# Designing a minibinder for a Collinsella ATPase

A lone cysteine sits amid the charged side chains of this site on a Collinsella ATPase. It belongs to a helical stretch with arginines toward one end and aspartates toward the other, beside an acidic loop.

Target sequence: MSRAAGEEYLQQAGQDDGELSVEERERRRARNEMICAIDDALADIRQRSYEGKLTRTSRWKKMAFQPKGMDARAFEEQMLLYIEQRDHADDAPAIGKLTAPRPLKVQLGDRQITDEEELPDLDVSDIVLIYGKKGIYLYSKALMSHSYAHALYQTAEDSDIATFVDVVRSESRVYPRPVAADIFMNVPYLWPVSKTLDVYEQVKSSGTFADICMTRTSRGEAYFYSNLYLSDAQGKALAEWYGVERGMNP

Starting minibinder, 67 residues: SELERQLRGVSNKRARVERQIKMMEAKGDYSPEALEQLKKKVEVLEELVADYKAEVEEERRRRGLSS

Predicted starting complex, target first:
Amino acid sequence: MSRAAGEEYLQQAGQDDGELSVEERERRRARNEMICAIDDALADIRQRSYEGKLTRTSRWKKMAFQPKGMDARAFEEQMLLYIEQRDHADDAPAIGKLTAPRPLKVQLGDRQITDEEELPDLDVSDIVLIYGKKGIYLYSKALMSHSYAHALYQTAEDSDIATFVDVVRSESRVYPRPVAADIFMNVPYLWPVSKTLDVYEQVKSSGTFADICMTRTSRGEAYFYSNLYLSDAQGKALAEWYGVERGMNP
Amino acid sequence: SELERQLRGVSNKRARVERQIKMMEAKGDYSPEALEQLKKKVEVLEELVADYKAEVEEERRRRGLSS
């Protein structure tokens, strides 16, 4: 009785509400919630760009931008896909907006929006992505210059970079000597060697610290030095001495 | 009661966007494209409000309540 009445009531409400079935109305609601969520996230990026702040994708989970019932990581993936699919190349970002939106797959709880439902073509032509080692960052190029965004990106990425470079340069200048990768495992850093190597790769990819070099001992141990103070030959020889030869010649 | 909270939330968001549109039109300091995007967002929010209202109505009838 009550179950049948509830099902009949739902059919009647769907007819009264513009002839949509319950299932059609729920799909429309899910689509519209996703549209609003994407638009809200884009507006947030633009507002923060105006305020001089770079946006990390982790903010979307922290501020709960995802539609209710959607996994935050899935929302992050959909946001990135949406922005990347609308082709934002550095040399031609203003020539054309995306010609047609590609359907997004979304999941709200147990439901998925089908390929038949297209999201509106939201304008993302001003949104720039920066892929870093610690995160993915976004800004609006209409409201923040590339040079300013890059400075913010370097600051967000480089607390470890600044520490690493300062240590390597100081040791190369003062002793002088190269720095073993495992030194950073100690207090106050507590970096596993894999992190230290990752930081070195960030240093090299930044283009800013051209003097920072790495060599490996005959045992494969990584050592770092600054070629402002130690030549490549000196850095290599001292690394072998500290990492291998000193322990063999008591 | 959860549906009613969701309806209030979406209704409040629609009102905020409508106020933003009115302020932009009154000042005359607006990009036509930005205004058009906000108007499209209001249309989406109106559909959300209608859908939540229908679901609240259905829930009330199922519980035997009338309003």

The binder's second helix lies along this stretch, while its first helix contributes K13. All structures and binding effects here are computed, not measured. Each step mutates the incumbent, the best design so far. Residues belong to the binder unless labelled as the target's.

## Step 1: K41R+L48R

What do arginines at 41 and 48 do to helix 2?

Result: A large predicted loss, so the starting design stays. K41 formed salt bridges with target D39 and D40, and L48 rested against target R29, N32 and E33. The variant cannot be placed reliably, but a charge at 48 may be poorly tolerated beside target R29.

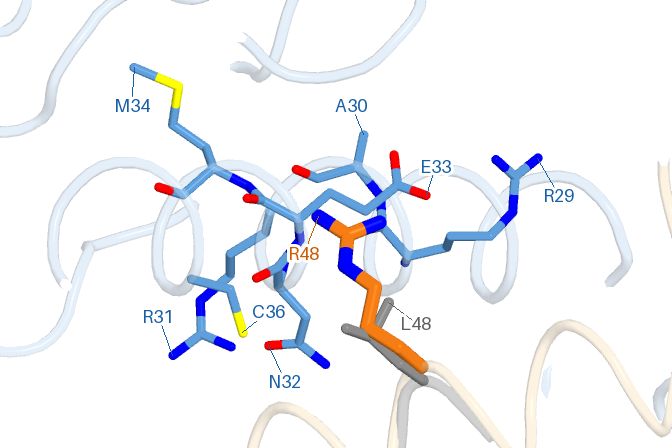
L48R laid onto the earlier pose, with the old side chain gray, the new one orange and target residues, including R29, N32 and E33, blue. Here and below, any dashes link polar atoms that lie close in one sampled model; the text goes by what most predictions agree on, which may be fewer bonds.

## Step 2: Q37R+E47Q

What happens when helix 2 gains an arginine and sheds an acid?

Result: The modelled interaction gets much stronger, and both mutations carry forward. Q37 only grazed target D123, whereas R37 forms a salt bridge with it, despite lying against positively charged target R46. Q47 still leans on target R28 but lacks E47's hydrogen bond to target N32, and L45 leaves target C36. Reaching the acidic loop plausibly helps, although neither mutation is tested alone.

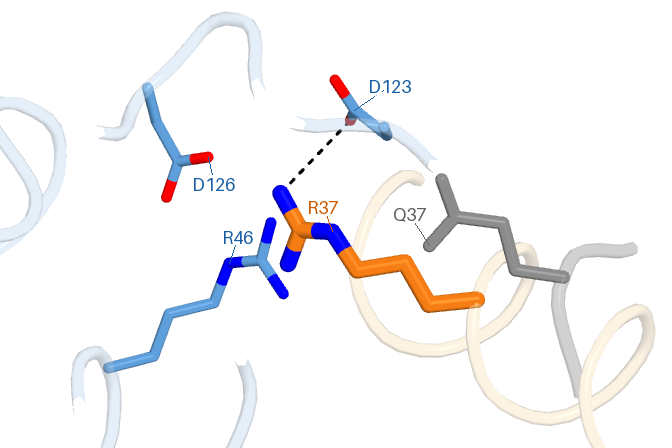
Q37R with target R46, D123 and D126.

## Step 3: L48S+Y52E

How do smaller, polar residues fare midway along helix 2?

Result: Predicted affinity decreases sharply, and the incumbent stays. L48 and Y52 both covered target R29 and E33, with Y52 hydrogen-bonding to the latter. No dependable pose emerges. Serine and glutamate probably cover the carbon-rich stems of those target side chains poorly.

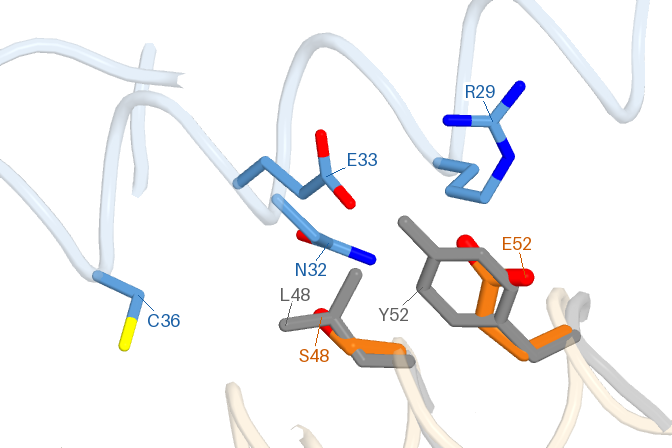
L48S+Y52E on the earlier pose, with target R29, N32, E33 and C36.

## Step 4: E55R+R62D

What follows from reversing two charges late in helix 2?

Result: The variant underperforms heavily in silico and is dropped. E55 formed a salt bridge with target R29, though near acidic target E26, while R62 had no lasting partner. The new arrangement is uncertain, but R55 may repel target R29.

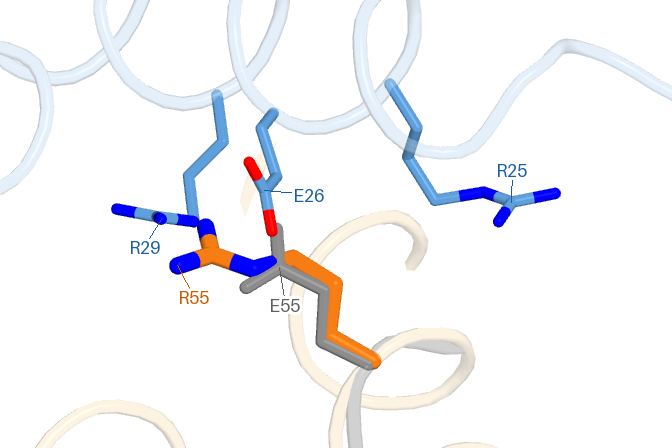
E55R on the earlier pose, with target R25, E26 and R29.

## Step 5: R37E+Y52F+L65G

What if 37 turns acidic, 52 loses its hydroxyl and loop residue 65 becomes glycine?

Result: A large predicted loss leaves the incumbent in place. R37 paired with target D123 and Y52 hydrogen-bonded to target E33, while L65 had no stable contact. Neither E37 nor F52 can reproduce those bonds, though without a trustworthy pose this explanation is tentative.

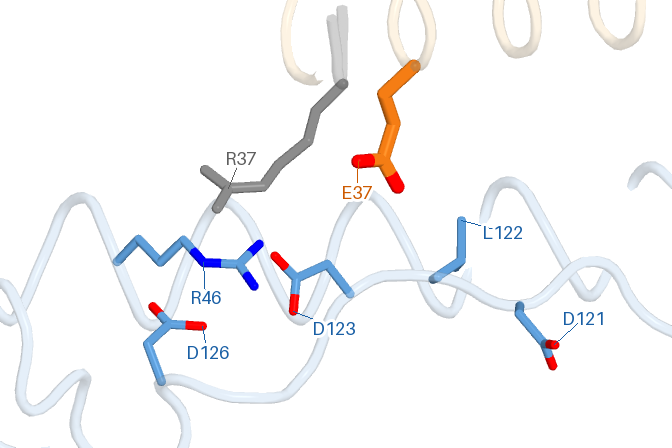
R37E with target R46, D121 and D123.

## Step 6: R37Q+Q47E+E55A

How does restoring the original 37 and 47 combine with alanine at 55?

Result: The variant is predicted to bind more weakly and is set aside. Q37 lets go of target D123, and A55 cannot keep the salt bridge to target R29. In the shifted pose, E47 hydrogen-bonds to target N32, L45 meets target C36 and D51 pairs with target R25, apparently without making up the difference.

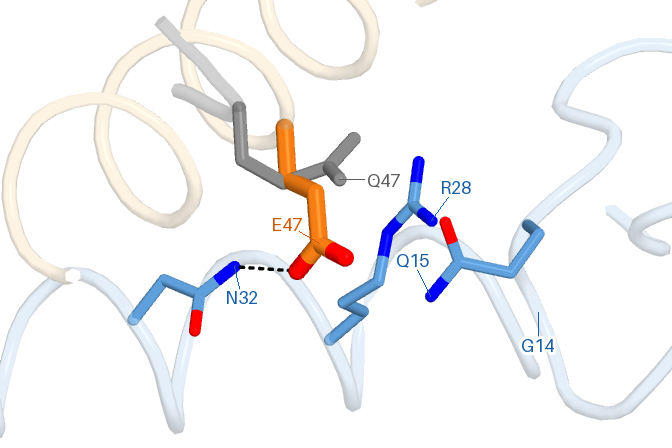
Q47E with target R28 and N32.

## Step 7: R37E+V44A

What comes of an acid at 37 and a smaller side chain at 44?

Result: The modelled interaction gets much weaker, so neither mutation is kept. The binder sits differently, with E37 hydrogen-bonding to the backbone of target D121 but close to its negative charge. V44 nestled against target N32 and I35, whereas A44 only brushes the former. Repulsion and lost packing may both contribute.

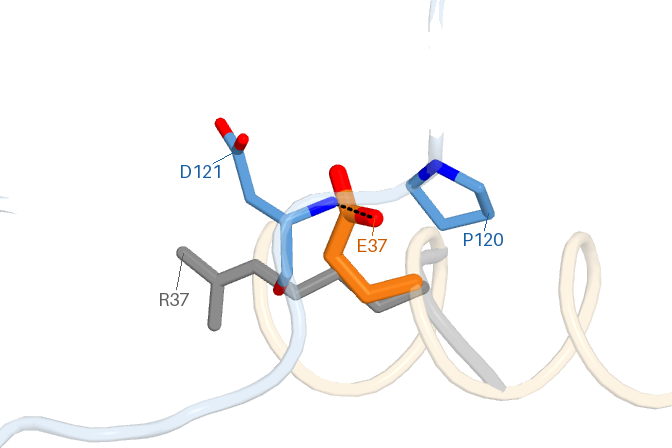
R37E with target P120 and D121, the old binder laid onto the new pose.

## Step 8: K13L+E58D

What is the effect of leucine in helix 1 and a shorter acid in helix 2?

Result: Predicted affinity decreases greatly, and the incumbent stands. K13 lay against target C36 and paired with target D40, but L13 finds no steady partner. The pose shifts, and D58 gains a salt bridge to target R25, which suggests that losing the lysine is the costlier change.

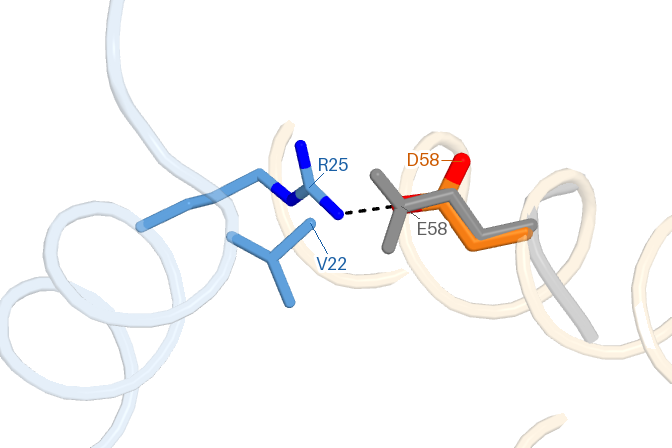
E58D with target V22 and R25, the old binder laid onto the new pose.

## Step 9: K40R+K41M+A54V

How does helix 2 respond to arginine at 40, methionine at 41 and valine at 54?

Result: The variant is predicted to bind more tightly and becomes the incumbent. M41 gives up the salt bridges to target D39 and D40 but still packs against the former. V54, like alanine, rests on target R25, and R40 loses a faint contact with target D121.

Elsewhere, K13 adds a salt bridge to target D39, L45 returns to target C36, and R37 leaves target R46 and hydrogen-bonds to the backbone of target D121. The benefit may lie in this rearrangement, and no single mutation can claim it.

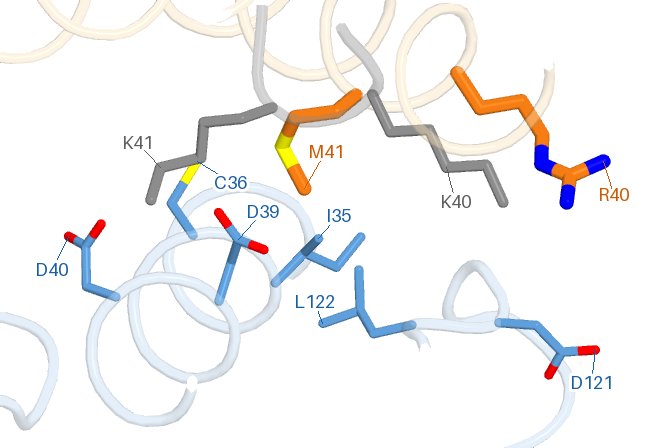
K40R+K41M with target D39, D40 and D121.

## Step 10: E2V+M41Q+E58R

What happens when two outlying glutamates are replaced and 41 turns polar?

Result: The predicted loss is large, and the variant is discarded. In helix 1, V2 loses the salt bridge to target K68. R58 touches target V22 but puts a positive charge beside target R25, formerly E58's partner. Q41 still meets target D39 in the shifted pose, so the lost charge pairs seem the likelier cause.

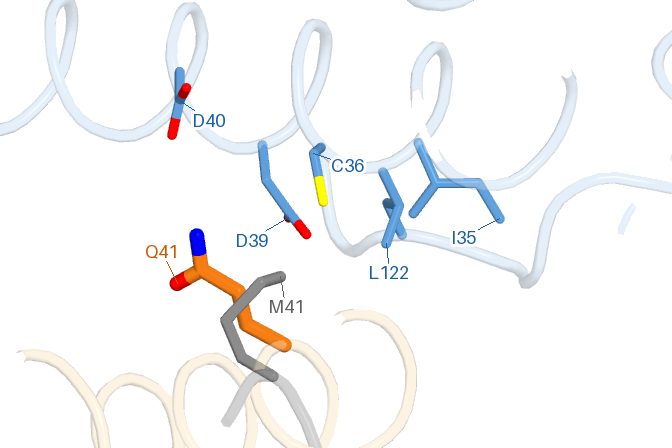
M41Q with target I35, C36, D39 and D40.

## Step 11: M41L+E55A

What do leucine at 41 and alanine at 55 change?

Result: Predicted affinity is essentially unchanged, and the incumbent stays. L41 only skims target I35 and D39. The salt bridges from 55 to target R29 and from E58 to target R25 disappear, while D51 gains one with target R25, perhaps compensating. An acid at 55 thus looks dispensable here.

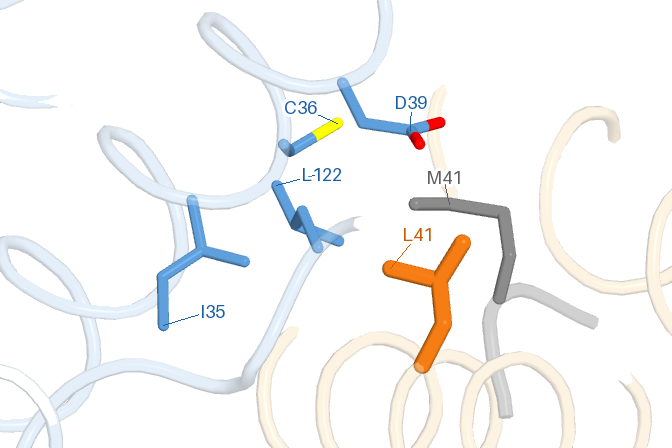
M41L with target I35, C36 and D39.

## Step 12: R37N+L48E

How does the design fare with asparagine at 37 and glutamate at 48?

Result: It is predicted to bind far more weakly and is not kept. The binder adopts another pose, in which neither new residue holds a contact. Asparagine may be too short for the target's acidic loop, and glutamate too polar for leucine's place against target R29, N32 and E33.

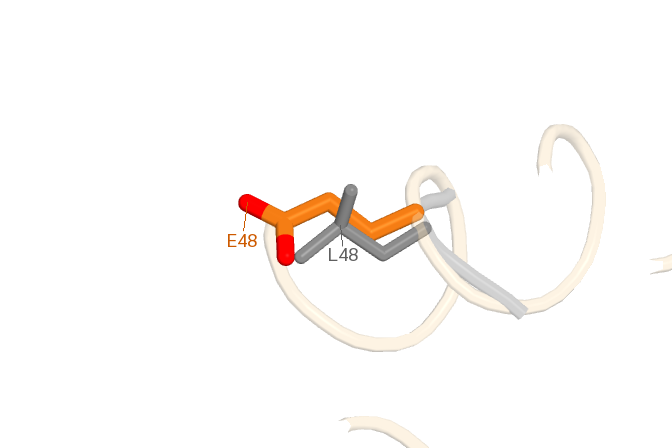
L48E with the old binder laid onto the new pose and no target residue near enough to draw.

## Step 13: E2Q+V44Y+L48R

What if position 2 becomes neutral while 44 and 48 grow?

Result: The modelled interaction weakens greatly, leaving the incumbent unchanged. No reliable pose is found. Tyrosine and arginine may crowd the surface around target N32 where V44 and L48 fitted, and glutamine cannot supply E2's charge to target K68.

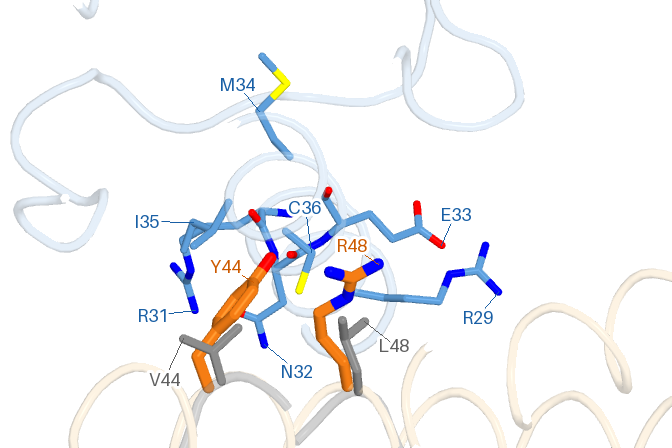
V44Y+L48R on the earlier pose, with target R29, N32, E33 and I35.

## Step 14: R37Y+Q47T+Y52Q

What do tyrosine at 37, threonine at 47 and glutamine at 52 bring?

Result: A large predicted loss, so none carries forward. In the incumbent, R37, Q47 and Y52 hydrogen-bond to target D121, N32 and E33, respectively. Changes in reach and shape could disturb any of these, but the variant's placement is too uncertain to tell.

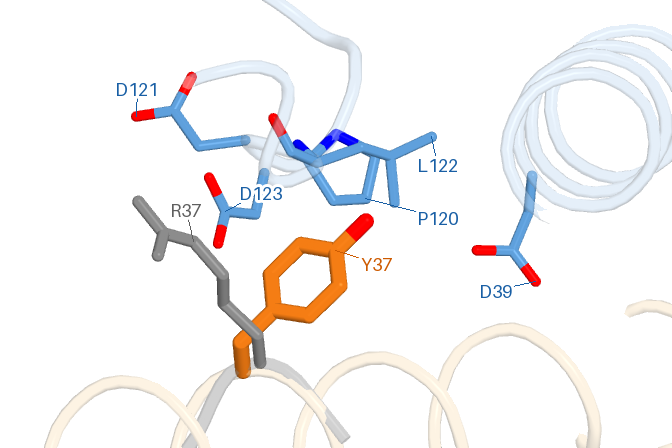
R37Y on the earlier pose, with target D39, D121 and D123.

## Step 15: R37K+L48N+E55D

How do charge-preserving swaps at 37 and 55 combine with asparagine at 48?

Result: The variant underperforms by a wide margin in silico and is dropped. It has no convincing pose. Asparagine removes hydrophobic surface at the centre, while the shorter K37 and D55 may miss their predecessors' partners, target D121 and R29.

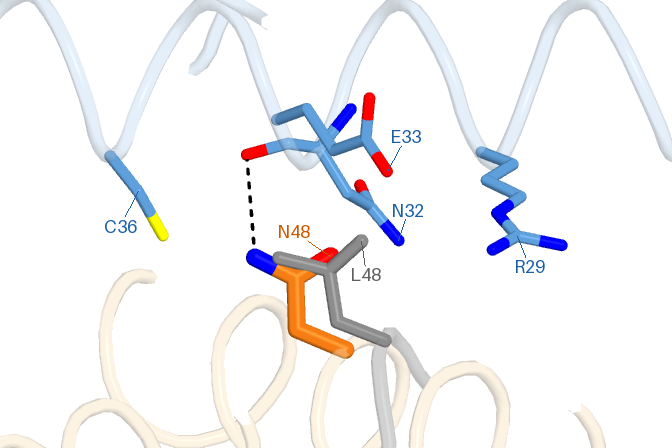
L48N with target R29, N32, E33 and C36.

## Step 16: K13E+M41G+E55Q

What follows from an acid at 13, glycine at 41 and an amide at 55?

Result: Predicted affinity falls steeply, and the incumbent remains. The new contacts cannot be assigned with confidence. E13 would probably repel target D39 and D40, which K13 paired with, and glycine may loosen helix 2. Q55 also lacks the charge that matched target R29.

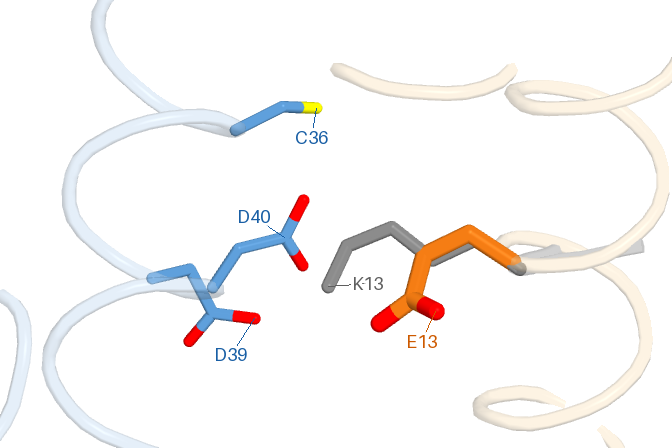
K13E on the earlier pose, with target C36, D39 and D40.

## Step 17: R37H+E55H

How do histidines behave at 37 and 55?

Result: The modelled interaction becomes much weaker, so both are rejected. H37 hydrogen-bonds to target D39 instead of the acidic loop, and K13 loses target C36 and D39. H55 only grazes target E26 and R29. Since step 11 tolerated losing E55, the change at 37 is the likelier cause.

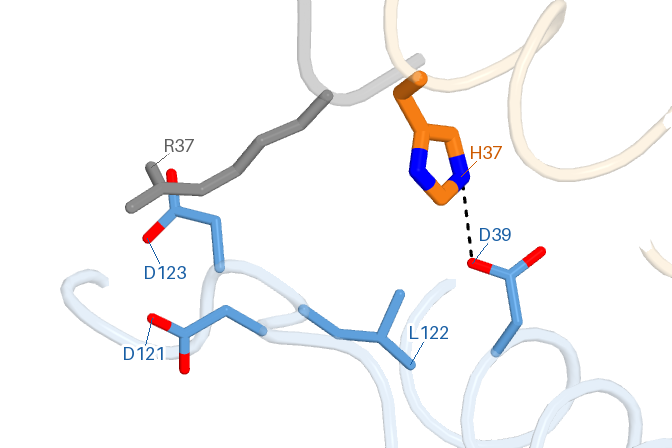
R37H with target D39, D121 and D123.

## Step 18: L48I+V54A+E55I

What happens with isoleucines at 48 and 55 and alanine back at 54?

Result: The variant is predicted to bind much more weakly, and the incumbent stays. I48 keeps target N32 and E33, I55 settles on target R25 and E26, and neither retains target R29. A54 still touches target R25. The pose shifts, separating E2 from target K68 and K13 from target C36 and D39. Shape at 48 may therefore matter alongside hydrophobicity.

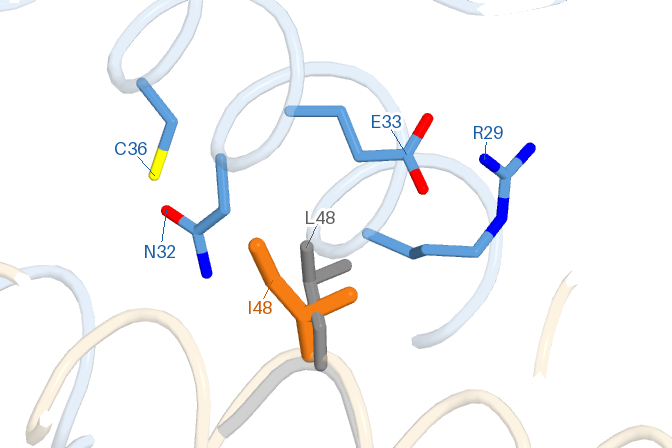
L48I with target R29, N32 and E33, the old binder laid onto the new pose.

## The final design

The best design comes from step 9 and carries Q37R+K40R+K41M+E47Q+A54V. It far outperforms the start in silico, and its interface is predicted with confidence.

Final sequence: SELERQLRGVSNKRARVERQIKMMEAKGDYSPEALERLKRMVEVLEQLVADYKVEVEEERRRRGLSS

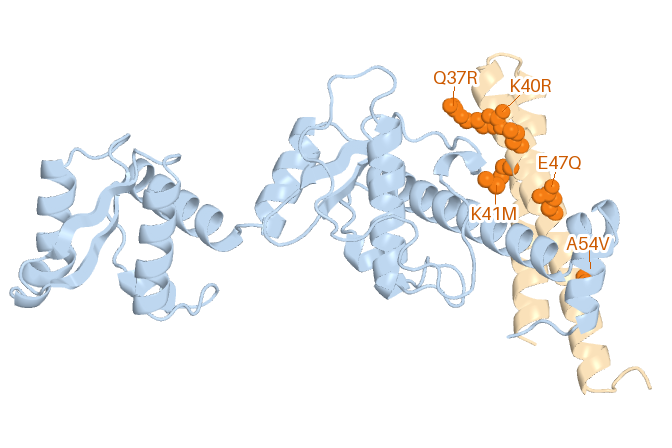
The final complex, with the target pale blue, the binder pale orange and side chains that differ from the start as orange spheres.

## What this target wants

The predictions favor a hydrophobic centre flanked by complementary charges, although mutations always came in groups, so each position's role is inferred.

At the centre, they favor V44 against target N32 and I35, L45 on target C36, and L48 and Y52 across target R29 and E33. Every variant replacing V44, L48 or Y52 shows a large predicted loss, even with isoleucine at 48 or phenylalanine at 52.

At the acidic end, they favor long, positive side chains: K13 for target D39 and D40, and R37 for the loop bearing target D121 and D123. Position 41 needs no charge, with methionine or leucine both accommodated.

At the arginine-rich end, the favored design sets Q47 against target R28, V54 against target R25, and the acids D51, E55 and E58 against target R28, R29 and R25, respectively, though E55 appears replaceable by alanine. E2 similarly pairs with target K68.

The predictions argue against acids at 13 or 37, arginine at 55 or 58, much smaller or larger residues at 44, and polar or charged residues at 48.